Student: The target is the RNA-binding protein KhpA, or possibly one domain of it.
Target sequence: MLEEALEHLVKGIVDNPDDVQVASRNLRRGRVLEVRVHPDDLGKVIGRNGRTARALRTVVGAIGGRGVRVDLVDVDHVR
Starting antibody, heavy and light variable domains, each chain numbered in sequence from its first residue: VH: QVQLQESGPGLVKPSETLSLTCAVSGHSIGSVSILGWIRQPPGRGLEWIGSILNNGDTWTNPSLKSRATISVDTSKNQFSLKLNSVTAADTAVYYCARRYSLQSGFEYWGQGTLVTVSS VL: DIQLTQSPSFLSASVGDRVTIICRASQGVDDDLAWYQQKPGKAPKLLIYAADELESGVPSRFSGSGSGTEFTLTISSLQPEDFATYYCQQSNYLTVTFGQGTKVEIK

Predicted complex (target, then binder):
């Protein structure tokens, strides 16, 4: 549900929506939603001075609660 | 494994431009990379200069924004720093570094190169 | 700009001691806070990211805690190799800020 909502929001921002991936990872402090996008779209998701990334974090926090985080992750990085 | 190596002149005259290059090996910066320049004056703390994405988008420390230019050359797997109008205050060890995500720290650092600004 | 202030700036401790270093941010940075160890003549080494996540290969005696404006790095049992300067770092708004550093000296 929350992963699908974030995926939908990010697809609306980027030029390559088919490359958008959102995965949930559970950590000690709660859940992190890891967003991966086409390399050409990372700047769009971050936005000027990080404004878009902060807005995404705010919306996700409002829906999912305080224990849910958003991270923009290198597509080649696997944890 | 990913390795970063700084290169450039170790001595720069006041008012001139400091120019450094970071060579990245073990990973292509053309896919996705959040790359940065950090400096450290001798005996002092760390100061972030700026970061760059593989597509050329940059973020720069506001205190250095008018003088610092960061660029990337994905065909050479390198990124660069130019700092204009240097003074003795710009004498520092300069590091290049890489981070995997917005929440990560800088996981990979070069060894650092000392740049001295002196007549 | 977000200022990060570390406490203390200097400490001296014995092997086996529990060491605590505090980092305070001038405004909230959520959990976008990292900790680094730097030994003389070396590049910084990442210890902790996202406030409390241990970087791969870092000994488990290192731990991080906190959120918002106050963060703590703890070394549960100080070892001789932990003599170093420690820095906190935030990147909540893409601009990066480091704390002024805490030098840990081992008796």
């Amino acid at each position: 549900m929350l992963e699908e909502a974030l995926e939908h929001l990010v697809k609306g921002i980027v030029d390559n929506p088919d490359d958008v991936q959102v995965a949930s990872r559970n950590l000690r402090r709660g859940r992190v939603l890891e967003v991966r996008v086409h390399p050409d779209d990372l700047g769009k998701v971050i936005g000027r001075n990080g404004r878009t990334a902060r807005a995404l974090r705010t919306v996700v926090g409002a829906i999912g609660g305080r224990g849910v985080r958003v991270d923009l992750v290198d597509v080649d990085h696997v944890r | 494994q990913v390795q970063l190596q700084e290169s450039g002149p170790g001595l720069v005259k006041p008012s001139e431009t400091l120019s450094l290059t970071c060579a990245v090996s073990g990973h292509s910066i053309g896919s996705v990379s959040i790359l940065g320049w950090i400096r450290q004056p001798p005996g002092r703390g760390l100061e972030w200069i700026g970061s760059i994405l593989n597509n050329g988008d940059t973020w720069t420390n506001p205190s250095l924004k008018s003088r610092a230019t960061i660029s990337v050359d994905t065909s050479k797997n390198q990124f660069s720093l130019k700092l204009n109008s240097v003074t003795a205050a710009d004498t520092a060890v300069y590091y290049c570094a890489r981070r995997y995500s917005l929440q990560s720290g800088f996981e990979y650092w070069g060894q650092g190169t000392l740049v001295t600004v002196s007549s | 700009d977000i200022q990060l202030t570390q406490s203390p700036s200097f400490l001296s401790a014995s092997v086996g001691d529990r060491v605590t270093i505090i980092c305070r941010a001038s405004q909230g940075v959520d959990d976008d806070l990292a900790w680094y160890q730097q030994k003389p003549g070396k590049a910084p080494k990442l210890l902790i990211y996202a406030a409390d996540e241990l970087e791969s290969g870092v000994p488990s005696r290192f731990s991080g805690s906190g959120s918002g404006t106050e963060f703590t790095l703890t070394i549960s049992s100080l070892q001789p190799e932990d003599f170093a300067t420690y820095y906190c770092q935030q990147s909540n708004y893409l601009t990066v800020t480091f704390g002024q550093g805490t030098k840990v000296e081992i008796k």
The structures and outcomes we discuss are all computed; none has been tested experimentally. The first mutant carries three mutations: heavy Ser104 to Gly in CDR-H3, light Tyr49 to Asp in the framework, and light Tyr93 to Asn in CDR-L3. What do the old residues do?

Tutor: Light Tyr49 lies against the target's Arg79 and hydrogen-bonds to it, light Tyr93 rests on the target's Arg54, and heavy Ser104 only grazes Arg79. Predicted binding is greatly reduced, so the starting design remains the best design so far. The model no longer settles on a way for the antibody to sit on the target, so there are no new contacts to read. Losing two aromatic rings beside arginines may contribute, but three mutations came together and none can be blamed alone.

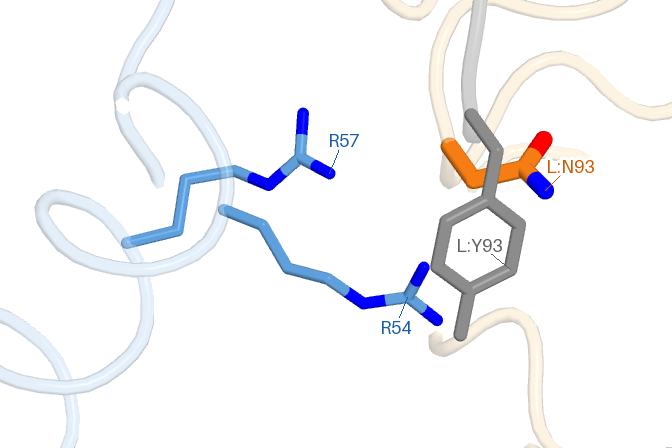
Light Tyr93 to Asn near the target's Arg54 and Arg57, with the old side chain in gray, the new one in orange and the target's residues in blue. These views use one predicted model apiece and draw its polar contacts as dashes; a bond that most other predictions lack is treated as absent in the text.

Student: Next, heavy Leu53 to Lys, in CDR-H2. What is Leu53 touching?

Tutor: It sits against the target's Leu42, one greasy side chain on another. The Lys mutant is much less likely to bind, by the model, and is dropped. Again no trustworthy placement on the target emerges. This mutation is alone, so the drop belongs to it. The likely reason is that lysine brings a positive charge to a nonpolar spot.

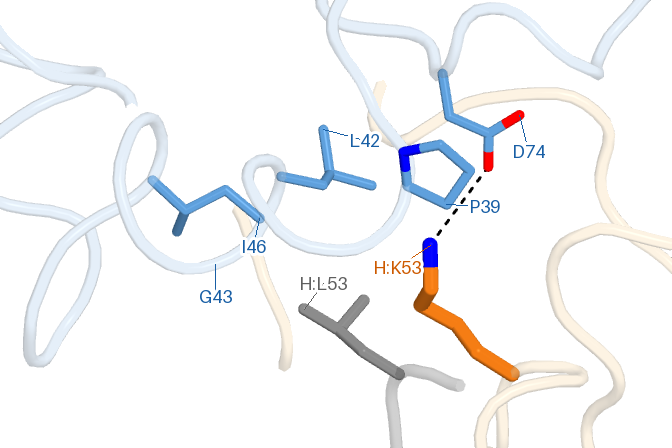
Heavy Leu53 to Lys, with the target's Pro39, Leu42, Gly43, Ile46 and Asp74.

Student: Light Asp31, in CDR-L1, becomes Ile. Doesn't Asp31 have a charged partner?

Tutor: It has two: salt bridges to the target's Arg29 and Arg69, which it also lies against. Even so, predicted affinity is essentially unchanged, and the best design so far stays as it was. Ile31 still rests on both arginines, and heavy Leu53 gains contact with the target's Ile46. One inference is that the charge is dispensable here, since light Asp52 also forms a salt bridge with Arg29.

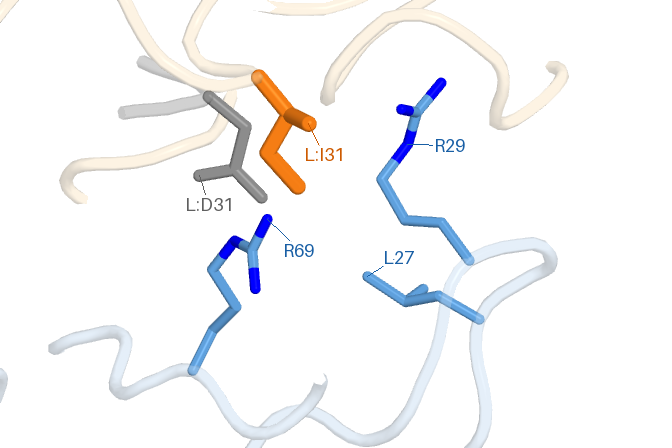
Light Asp31 to Ile, with the target's Leu27, Arg29 and Arg69.

Student: What if light Asp31 becomes Trp instead, together with light Ala50 to Asn in CDR-L2?

Tutor: Asp31 has the salt bridges just described, and Ala50 makes a hydrogen bond to the target's Arg29 through its backbone. This pair, too, leaves predicted binding about where it was, so it isn't carried forward. Trp31 keeps contact with Arg69 only, and Asn50 just brushes Arg69. Elsewhere, heavy Gln103 reaches the target's Arg57 and light Glu53 forms a salt bridge with Arg25. Those gains may offset the losses.

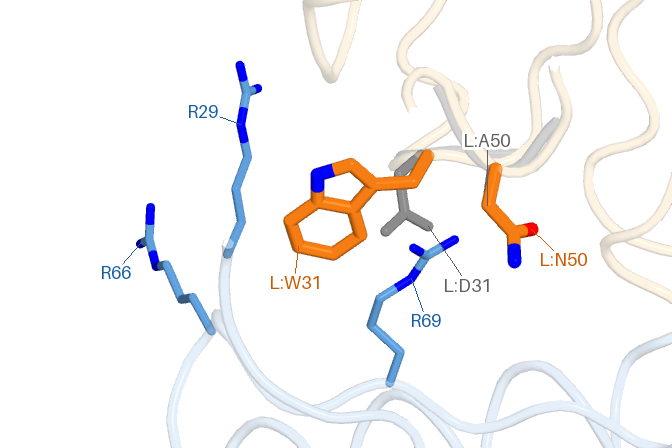
Light Asp31 to Trp and light Ala50 to Asn, with the target's Arg29, Arg66 and Arg69.

Student: Now two mutations in CDR-H1: heavy Ser31 to Leu and heavy Ile34 to Leu.

Tutor: Ser31 hydrogen-bonds to the target's Asp76, while Ile34 has marginal contact with Leu42. The model sees no real difference in affinity, and the mutant is set aside. Leu31 now leans on Asp76 without the hydrogen bond, Leu34 has no lasting contact, and heavy Val32 loses its contacts with the target's Pro39 and Asp74. Perhaps this edge contributes little, though two mutations could also mask each other.

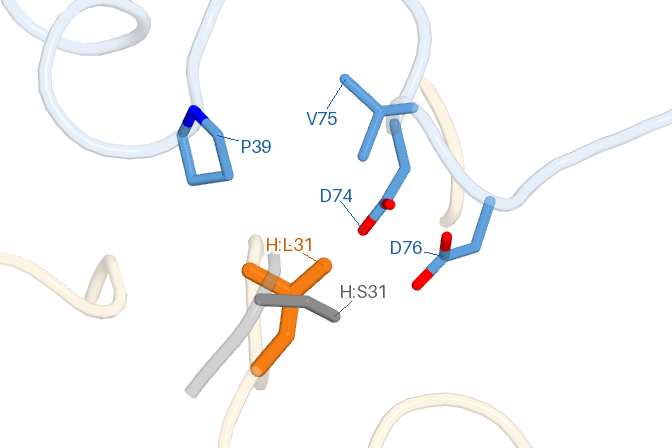
Heavy Ser31 to Leu, with the target's Pro39, Asp74, Val75 and Asp76.

Student: Heavy Gln103 to Tyr, in CDR-H3. What does the glutamine offer?

Tutor: Its side chain rests against the target's Asp71, and its backbone hydrogen-bonds to the same residue. The Tyr mutant is predicted to bind far better, and it becomes the best design so far. Tyr103 keeps the backbone hydrogen bond and the contact with Asp71, and adds Arg57. Heavy Leu53 also meets Ile46, and light Asn92 gains a backbone hydrogen bond to Arg54, though light Tyr49 loses its hydrogen bond to Arg79. The likely reason is that a broad aromatic ring suits the flat, charged end of an arginine.

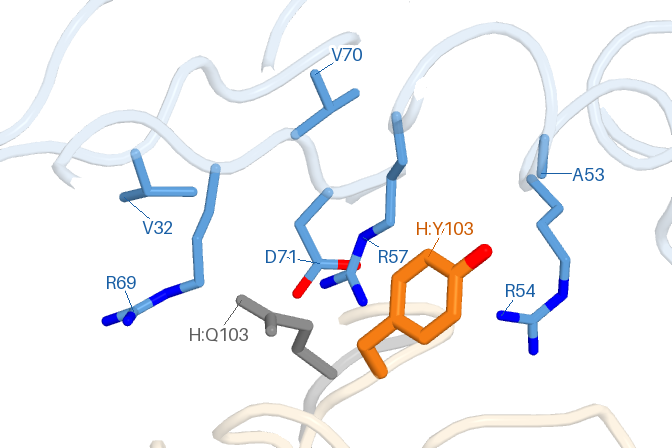
Heavy Gln103 to Tyr, with the target's Val32, Ala53, Arg54, Arg57, Arg69, Val70 and Asp71.

Student: With Tyr103 in place, heavy Leu102 next to it becomes Pro. What is at stake?

Tutor: Leu102 lies against the target's Ile46 and Leu72, and its backbone hydrogen-bonds to Asp71 and to the backbone of Leu72. Predicted affinity is far lower with proline, and the best design so far is kept. The model finds no dependable placement for this antibody. Proline probably fails on two counts: its ring stiffens the chain, and its backbone has less capacity for hydrogen bonds.

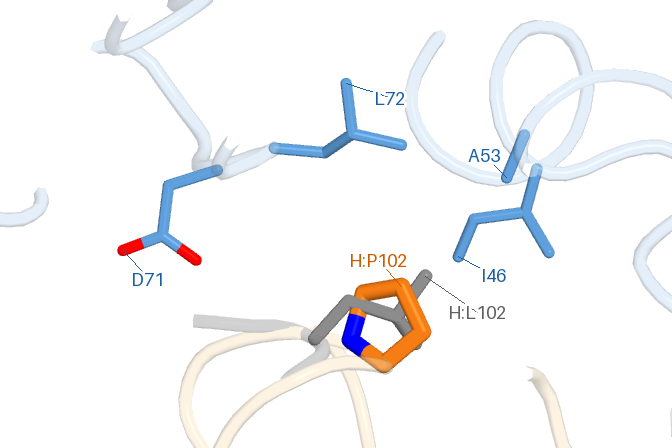
Heavy Leu102 to Pro, with the target's Ile46, Ala53, Asp71 and Leu72.

Student: Does position 103 need a ring, or just bulk? Take heavy Tyr103 to Met.

Tutor: Tyr103 touches the target's Arg57 and Asp71 and holds its backbone hydrogen bond to Asp71. The Met mutant is predicted to bind worse, so Tyr103 stays. Met103 retains the backbone hydrogen bond and the contact with Asp71, but swaps Arg57 for the target's Val32. Since bulk alone doesn't hold the gain, the ring's contact with Arg57 probably matters.

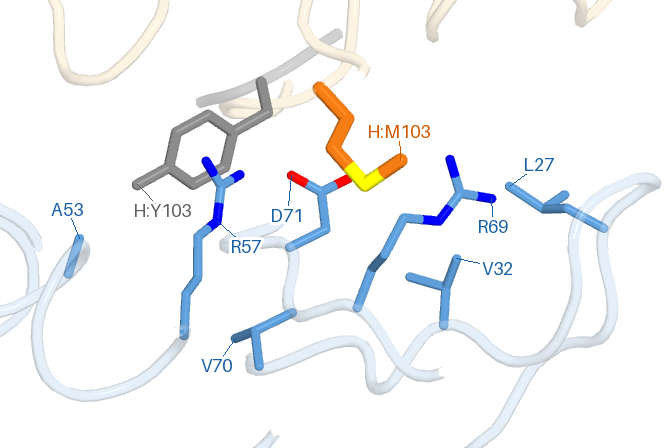
Heavy Tyr103 to Met, with the target's Leu27, Val32, Ala53, Arg57, Arg69, Val70 and Asp71.

Student: And a charge there? This mutant combines heavy Tyr103 to Glu with heavy Val32 to Ile and heavy Ser33 to Asn, both in CDR-H1.

Tutor: Besides Tyr103's contacts, Val32 lies against the target's Pro39, Leu42, Asp74 and Val75, and Ser33 just reaches Asp74. This triple mutant is expected to reduce affinity severely, and it goes no further. No confident placement survives, so the contacts can't say why. Glu103 near the target's Asp71 would put two negative charges close together, which may be part of it, but the three mutations aren't separated.

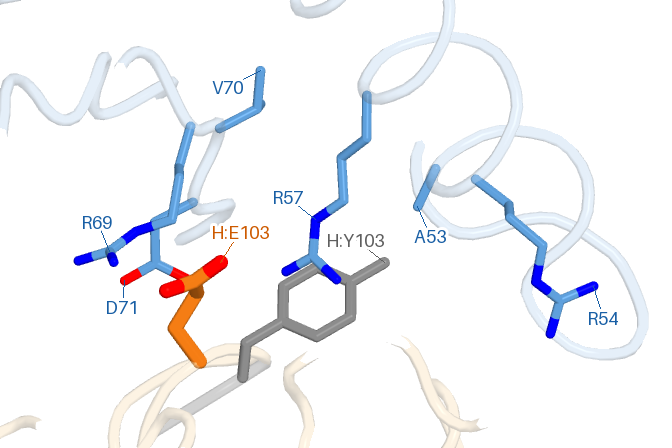
Heavy Tyr103 to Glu, with the target's Ala53, Arg54, Arg57, Arg69, Val70 and Asp71.

Student: Back to heavy Leu53, now changed to Met, which is also greasy.

Tutor: In the best design so far, Leu53 rests on the target's Ile46. With Met53, predicted binding is reduced, and leucine is retained. Oddly, Met53 touches both Leu42 and Ile46, more than leucine does, while light Asn92 loses its backbone hydrogen bond to Arg54. Methionine's floppier side chain may cost more to hold in place.

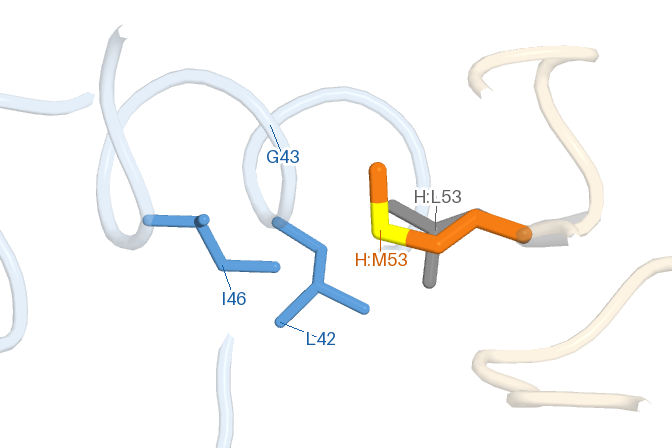
Heavy Leu53 to Met, with the target's Leu42, Gly43 and Ile46.

Student: Two smaller side chains next: heavy Asn55 to Ser in CDR-H2 and light Asp31 to Ser in CDR-L1.

Tutor: Asn55 has no lasting contact with the target. Asp31 forms a salt bridge with Arg29 and lies against Arg69. Predicted affinity is higher for the pair, which becomes the best design so far. Ser31 hydrogen-bonds to Arg29, and Ser55 just reaches Pro39. Farther away, heavy Tyr100 gains contact with the target's Glu34 and Val78, and heavy Glu107 with His77. Those gains may explain the improvement, but which serine matters is unresolved.

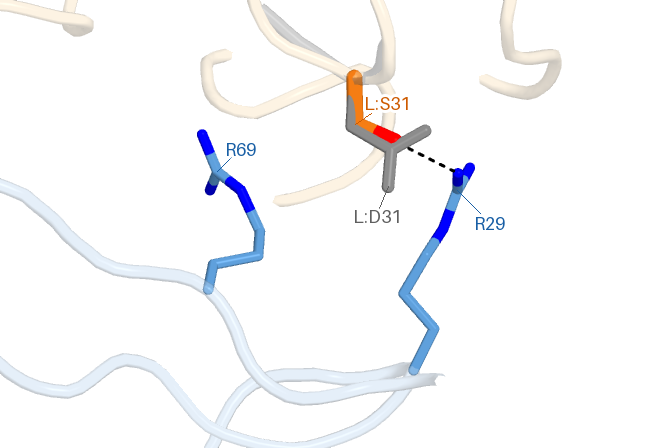
Light Asp31 to Ser, with the target's Arg29 and Arg69.

Student: The target has acidic residues near the heavy chain. What about heavy Ser33 to Arg and heavy Ser55 to Arg, along with light Leu94 to Gln in CDR-L3?

Tutor: Ser33 and Ser55 have only slight contact, with Asp74 and Pro39 respectively. Leu94 sits on the target's Ile46, Asn49 and Gly50. The mutant is much less likely to bind, by the model, and is discarded. Yet Arg33 forms salt bridges with Asp74 and Asp76, and Arg55 with Asp40. Against that, Gln94 keeps only Asn49, heavy Ser31 loses its hydrogen bond to Asp76, and heavy Val32 loses Pro39 and Val75. The new salt bridges apparently don't repay what is displaced, though no single mutation can be singled out.

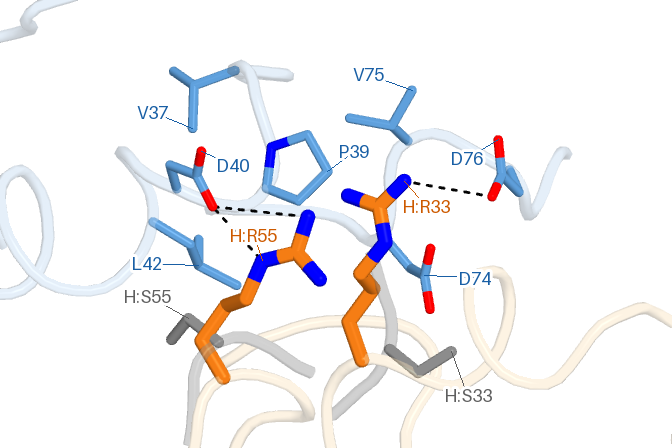
Heavy Ser33 to Arg and heavy Ser55 to Arg, with the target's Val37, Pro39, Asp40, Leu42, Asp74, Val75 and Asp76.

Student: Light Asn92 to Asp, in CDR-L3, puts a negative charge near arginines. What does Asn92 do now?

Tutor: It hydrogen-bonds to the target's Arg54, through its backbone among other contacts. Alone, this mutation is expected to reduce affinity by a large margin, so Asn92 remains. Asp92 has no lasting contact with the target, and heavy Tyr100 lets go of Glu34 and Val78. Charge alone would suggest the opposite result, and the contacts show what is lost without explaining why.

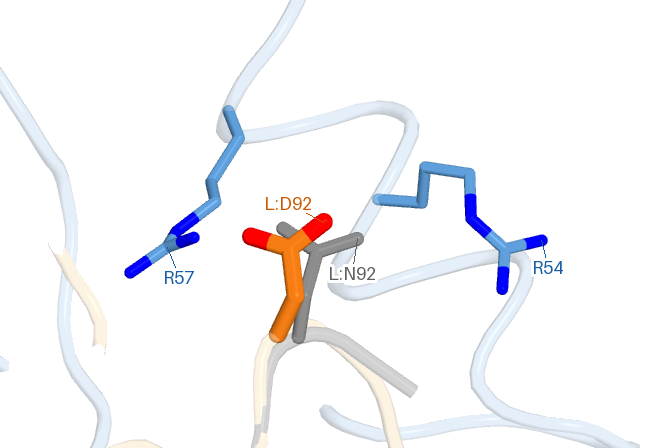
Light Asn92 to Asp, with the target's Arg54 and Arg57.

Student: Heavy Ile34 to Pro, in CDR-H1?

Tutor: Ile34 now lies against the target's Leu42. The Pro mutant is predicted to bind worse and is not kept. Pro34 loses that contact, heavy Ser31 its hydrogen bond to Asp76, and heavy Val32 its hold on Pro39 and Val75. Heavy Arg98 does gain His77. Proline's rigidity probably disturbs the loop around it.

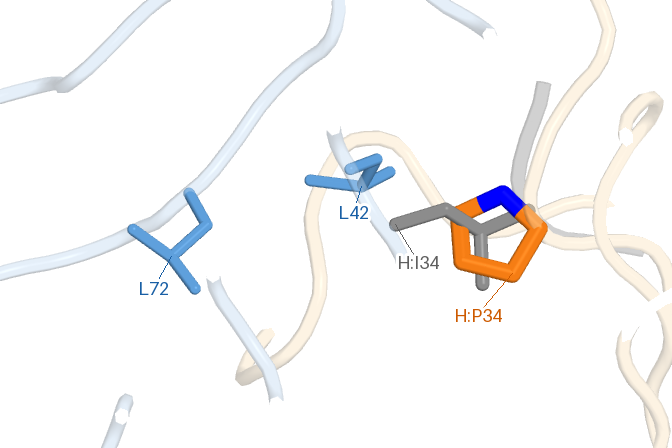
Heavy Ile34 to Pro, with the target's Leu42 and Leu72.

Student: On the light chain, Asp32 to Tyr in CDR-L1 is paired with Tyr49 to Gly in the framework.

Tutor: Asp32 forms salt bridges with the target's Arg57 and Arg69. Tyr49 hydrogen-bonds to Arg25 and lies against Arg79. Predicted affinity is lower, and the best design so far stands. Tyr32 still rests on Arg57 and Arg69 and hydrogen-bonds to the backbone of Val70, but Gly49 touches nothing lastingly. The mutant gives up both an acid facing arginines and a ring, and the pair can't say which loss counts more.

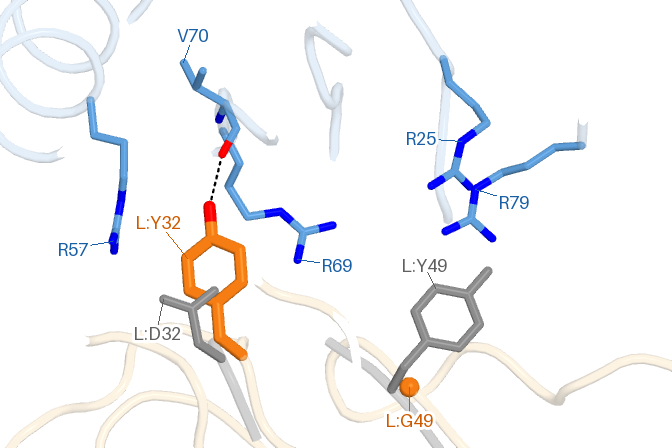
Light Asp32 to Tyr and light Tyr49 to Gly, with the target's Arg25, Arg57, Arg69, Val70 and Arg79.

Student: Then keep the acid: light Asp32 to Glu, with light Tyr49 to Asp.

Tutor: The old contacts are the same as before. This mutant is also less likely to bind, by the model, and is left behind. Glu32 preserves both salt bridges, whereas Asp49 has no lasting contact with the target. That points toward the missing Tyr49 ring as the problem, though Glu32 isn't tried alone.

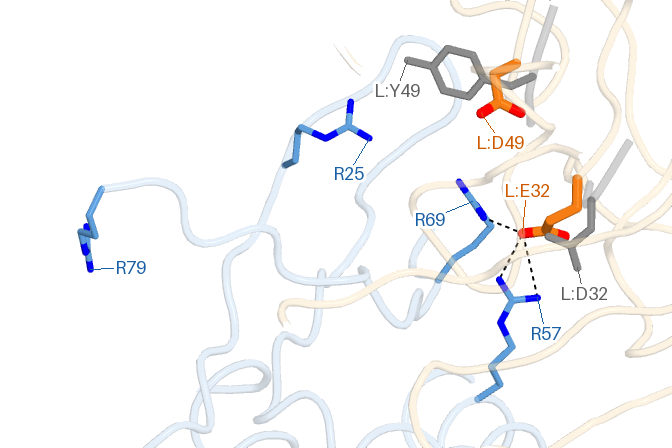
Light Asp32 to Glu and light Tyr49 to Asp, with the target's Arg25, Arg57, Arg69 and Arg79.

Student: Three mutations now: heavy Val32 to Gly in CDR-H1, heavy Arg99 to Lys in CDR-H3, and light Tyr93 to Ile in CDR-L3.

Tutor: Val32 lies against the target's Pro39, Asp74 and Val75. Arg99 only skims Asp74, and Tyr93 only skims Arg54. The triple mutant is predicted to bind better, and becomes the best design so far. Gly32 and Lys99 make just slight contact, and Ile93 none that lasts. Light Tyr49 adds a hydrogen bond to Arg79, while heavy Glu107 loses contact with His77. That doesn't readily account for the gain, and the mutations aren't separated.

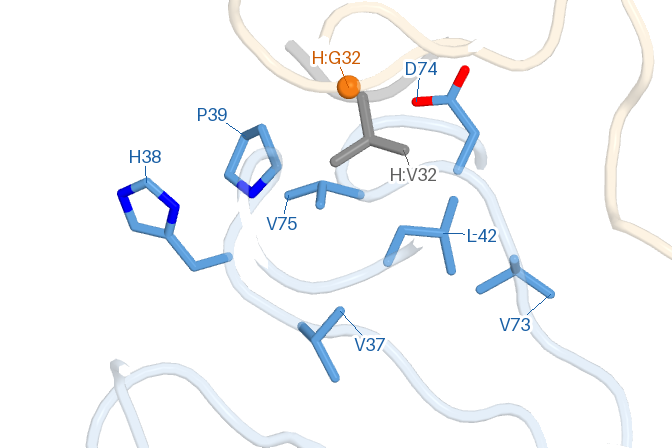
Heavy Val32 to Gly, with the target's Val37, His38, Pro39, Leu42, Val73, Asp74 and Val75.

Student: Light Asp30 to Glu, in CDR-L1, keeps the charge and lengthens the side chain. What does Asp30 hold?

Tutor: A salt bridge with the target's Arg57. Predicted binding is unchanged, so Asp30 stays. Glu30 bridges both Arg54 and Arg57, and heavy Glu107 regains His77. Either acid seems to suit this arginine-rich patch, with little credit for the second salt bridge.

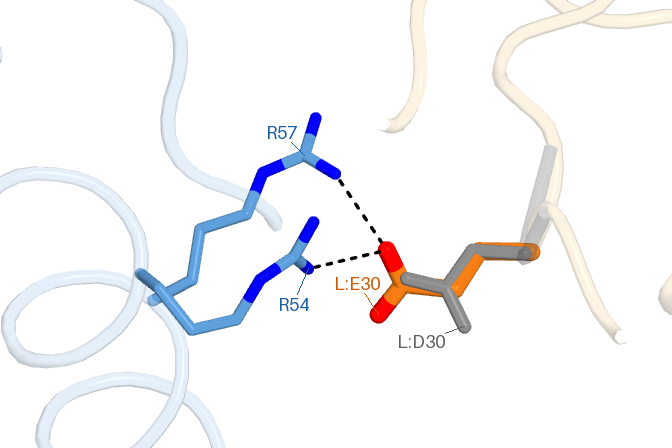
Light Asp30 to Glu, with the target's Arg54 and Arg57.

Student: So which design comes out on top, and what separates it from the start?

Tutor: The best overall is the mutant with heavy Gly32 and Lys99 and light Ile93, built on the earlier gains: heavy Tyr103, heavy Ser55 and light Ser31. It is predicted to bind far better than the starting design.
Final design, heavy and light variable domains: VH: QVQLQESGPGLVKPSETLSLTCAVSGHSIGSGSILGWIRQPPGRGLEWIGSILNSGDTWTNPSLKSRATISVDTSKNQFSLKLNSVTAADTAVYYCARKYSLYSGFEYWGQGTLVTVSS VL: DIQLTQSPSFLSASVGDRVTIICRASQGVDSDLAWYQQKPGKAPKLLIYAADELESGVPSRFSGSGSGTEFTLTISSLQPEDFATYYCQQSNILTVTFGQGTKVEIK

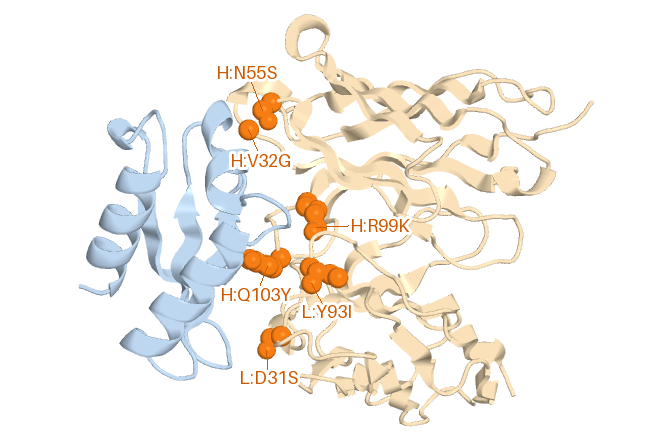
The whole final complex, target in pale blue and binder in pale orange, with the side chains that differ from the start shown as orange spheres.

Student: What does this target want from a binder?

Tutor: The predictions favor a greasy, well-shaped heavy chain core. Leucine at heavy 53 meets Leu42 and Ile46, and both Lys and Met do worse there. Leucine at heavy 102 meets Ile46 and Leu72 while its backbone bonds to the strand, and proline is strongly disfavored. Heavy 103 wants tyrosine, against Arg57 and Asp71: it clearly beats Gln and Met, and Glu appears only in a failing triple. Heavy Arg98, Tyr100 and Ser101 also carry many modelled contacts, but they are never mutated, so their importance is untested.

The light chain faces arginines. An acid at light 30 suits them, Asp or Glu alike. Asp32 forms salt bridges too, but its replacements are tried only alongside the loss of Tyr49. Every mutant without Tyr49 does worse, always with other mutations present, so keeping that tyrosine is the cautious choice. Asn92 should stay.

Some positions are forgiving. Light 31 accepts Ile, Trp or Ser in mutants that hold level or improve, so it needs no charge. Heavy 32 and light 93 can apparently be small or greasy without direct contact, judging from one improved triple.

What to avoid, by these predictions, is a charge in the greasy patch around Leu42 and Ile46, proline at heavy 34 or 102, and the assumption that an added charge near an opposite one must help. Light Asp92 does badly beside arginines, and the mutant with heavy Arg33 and Arg55 fails despite its new salt bridges, though light Gln94 may share the blame.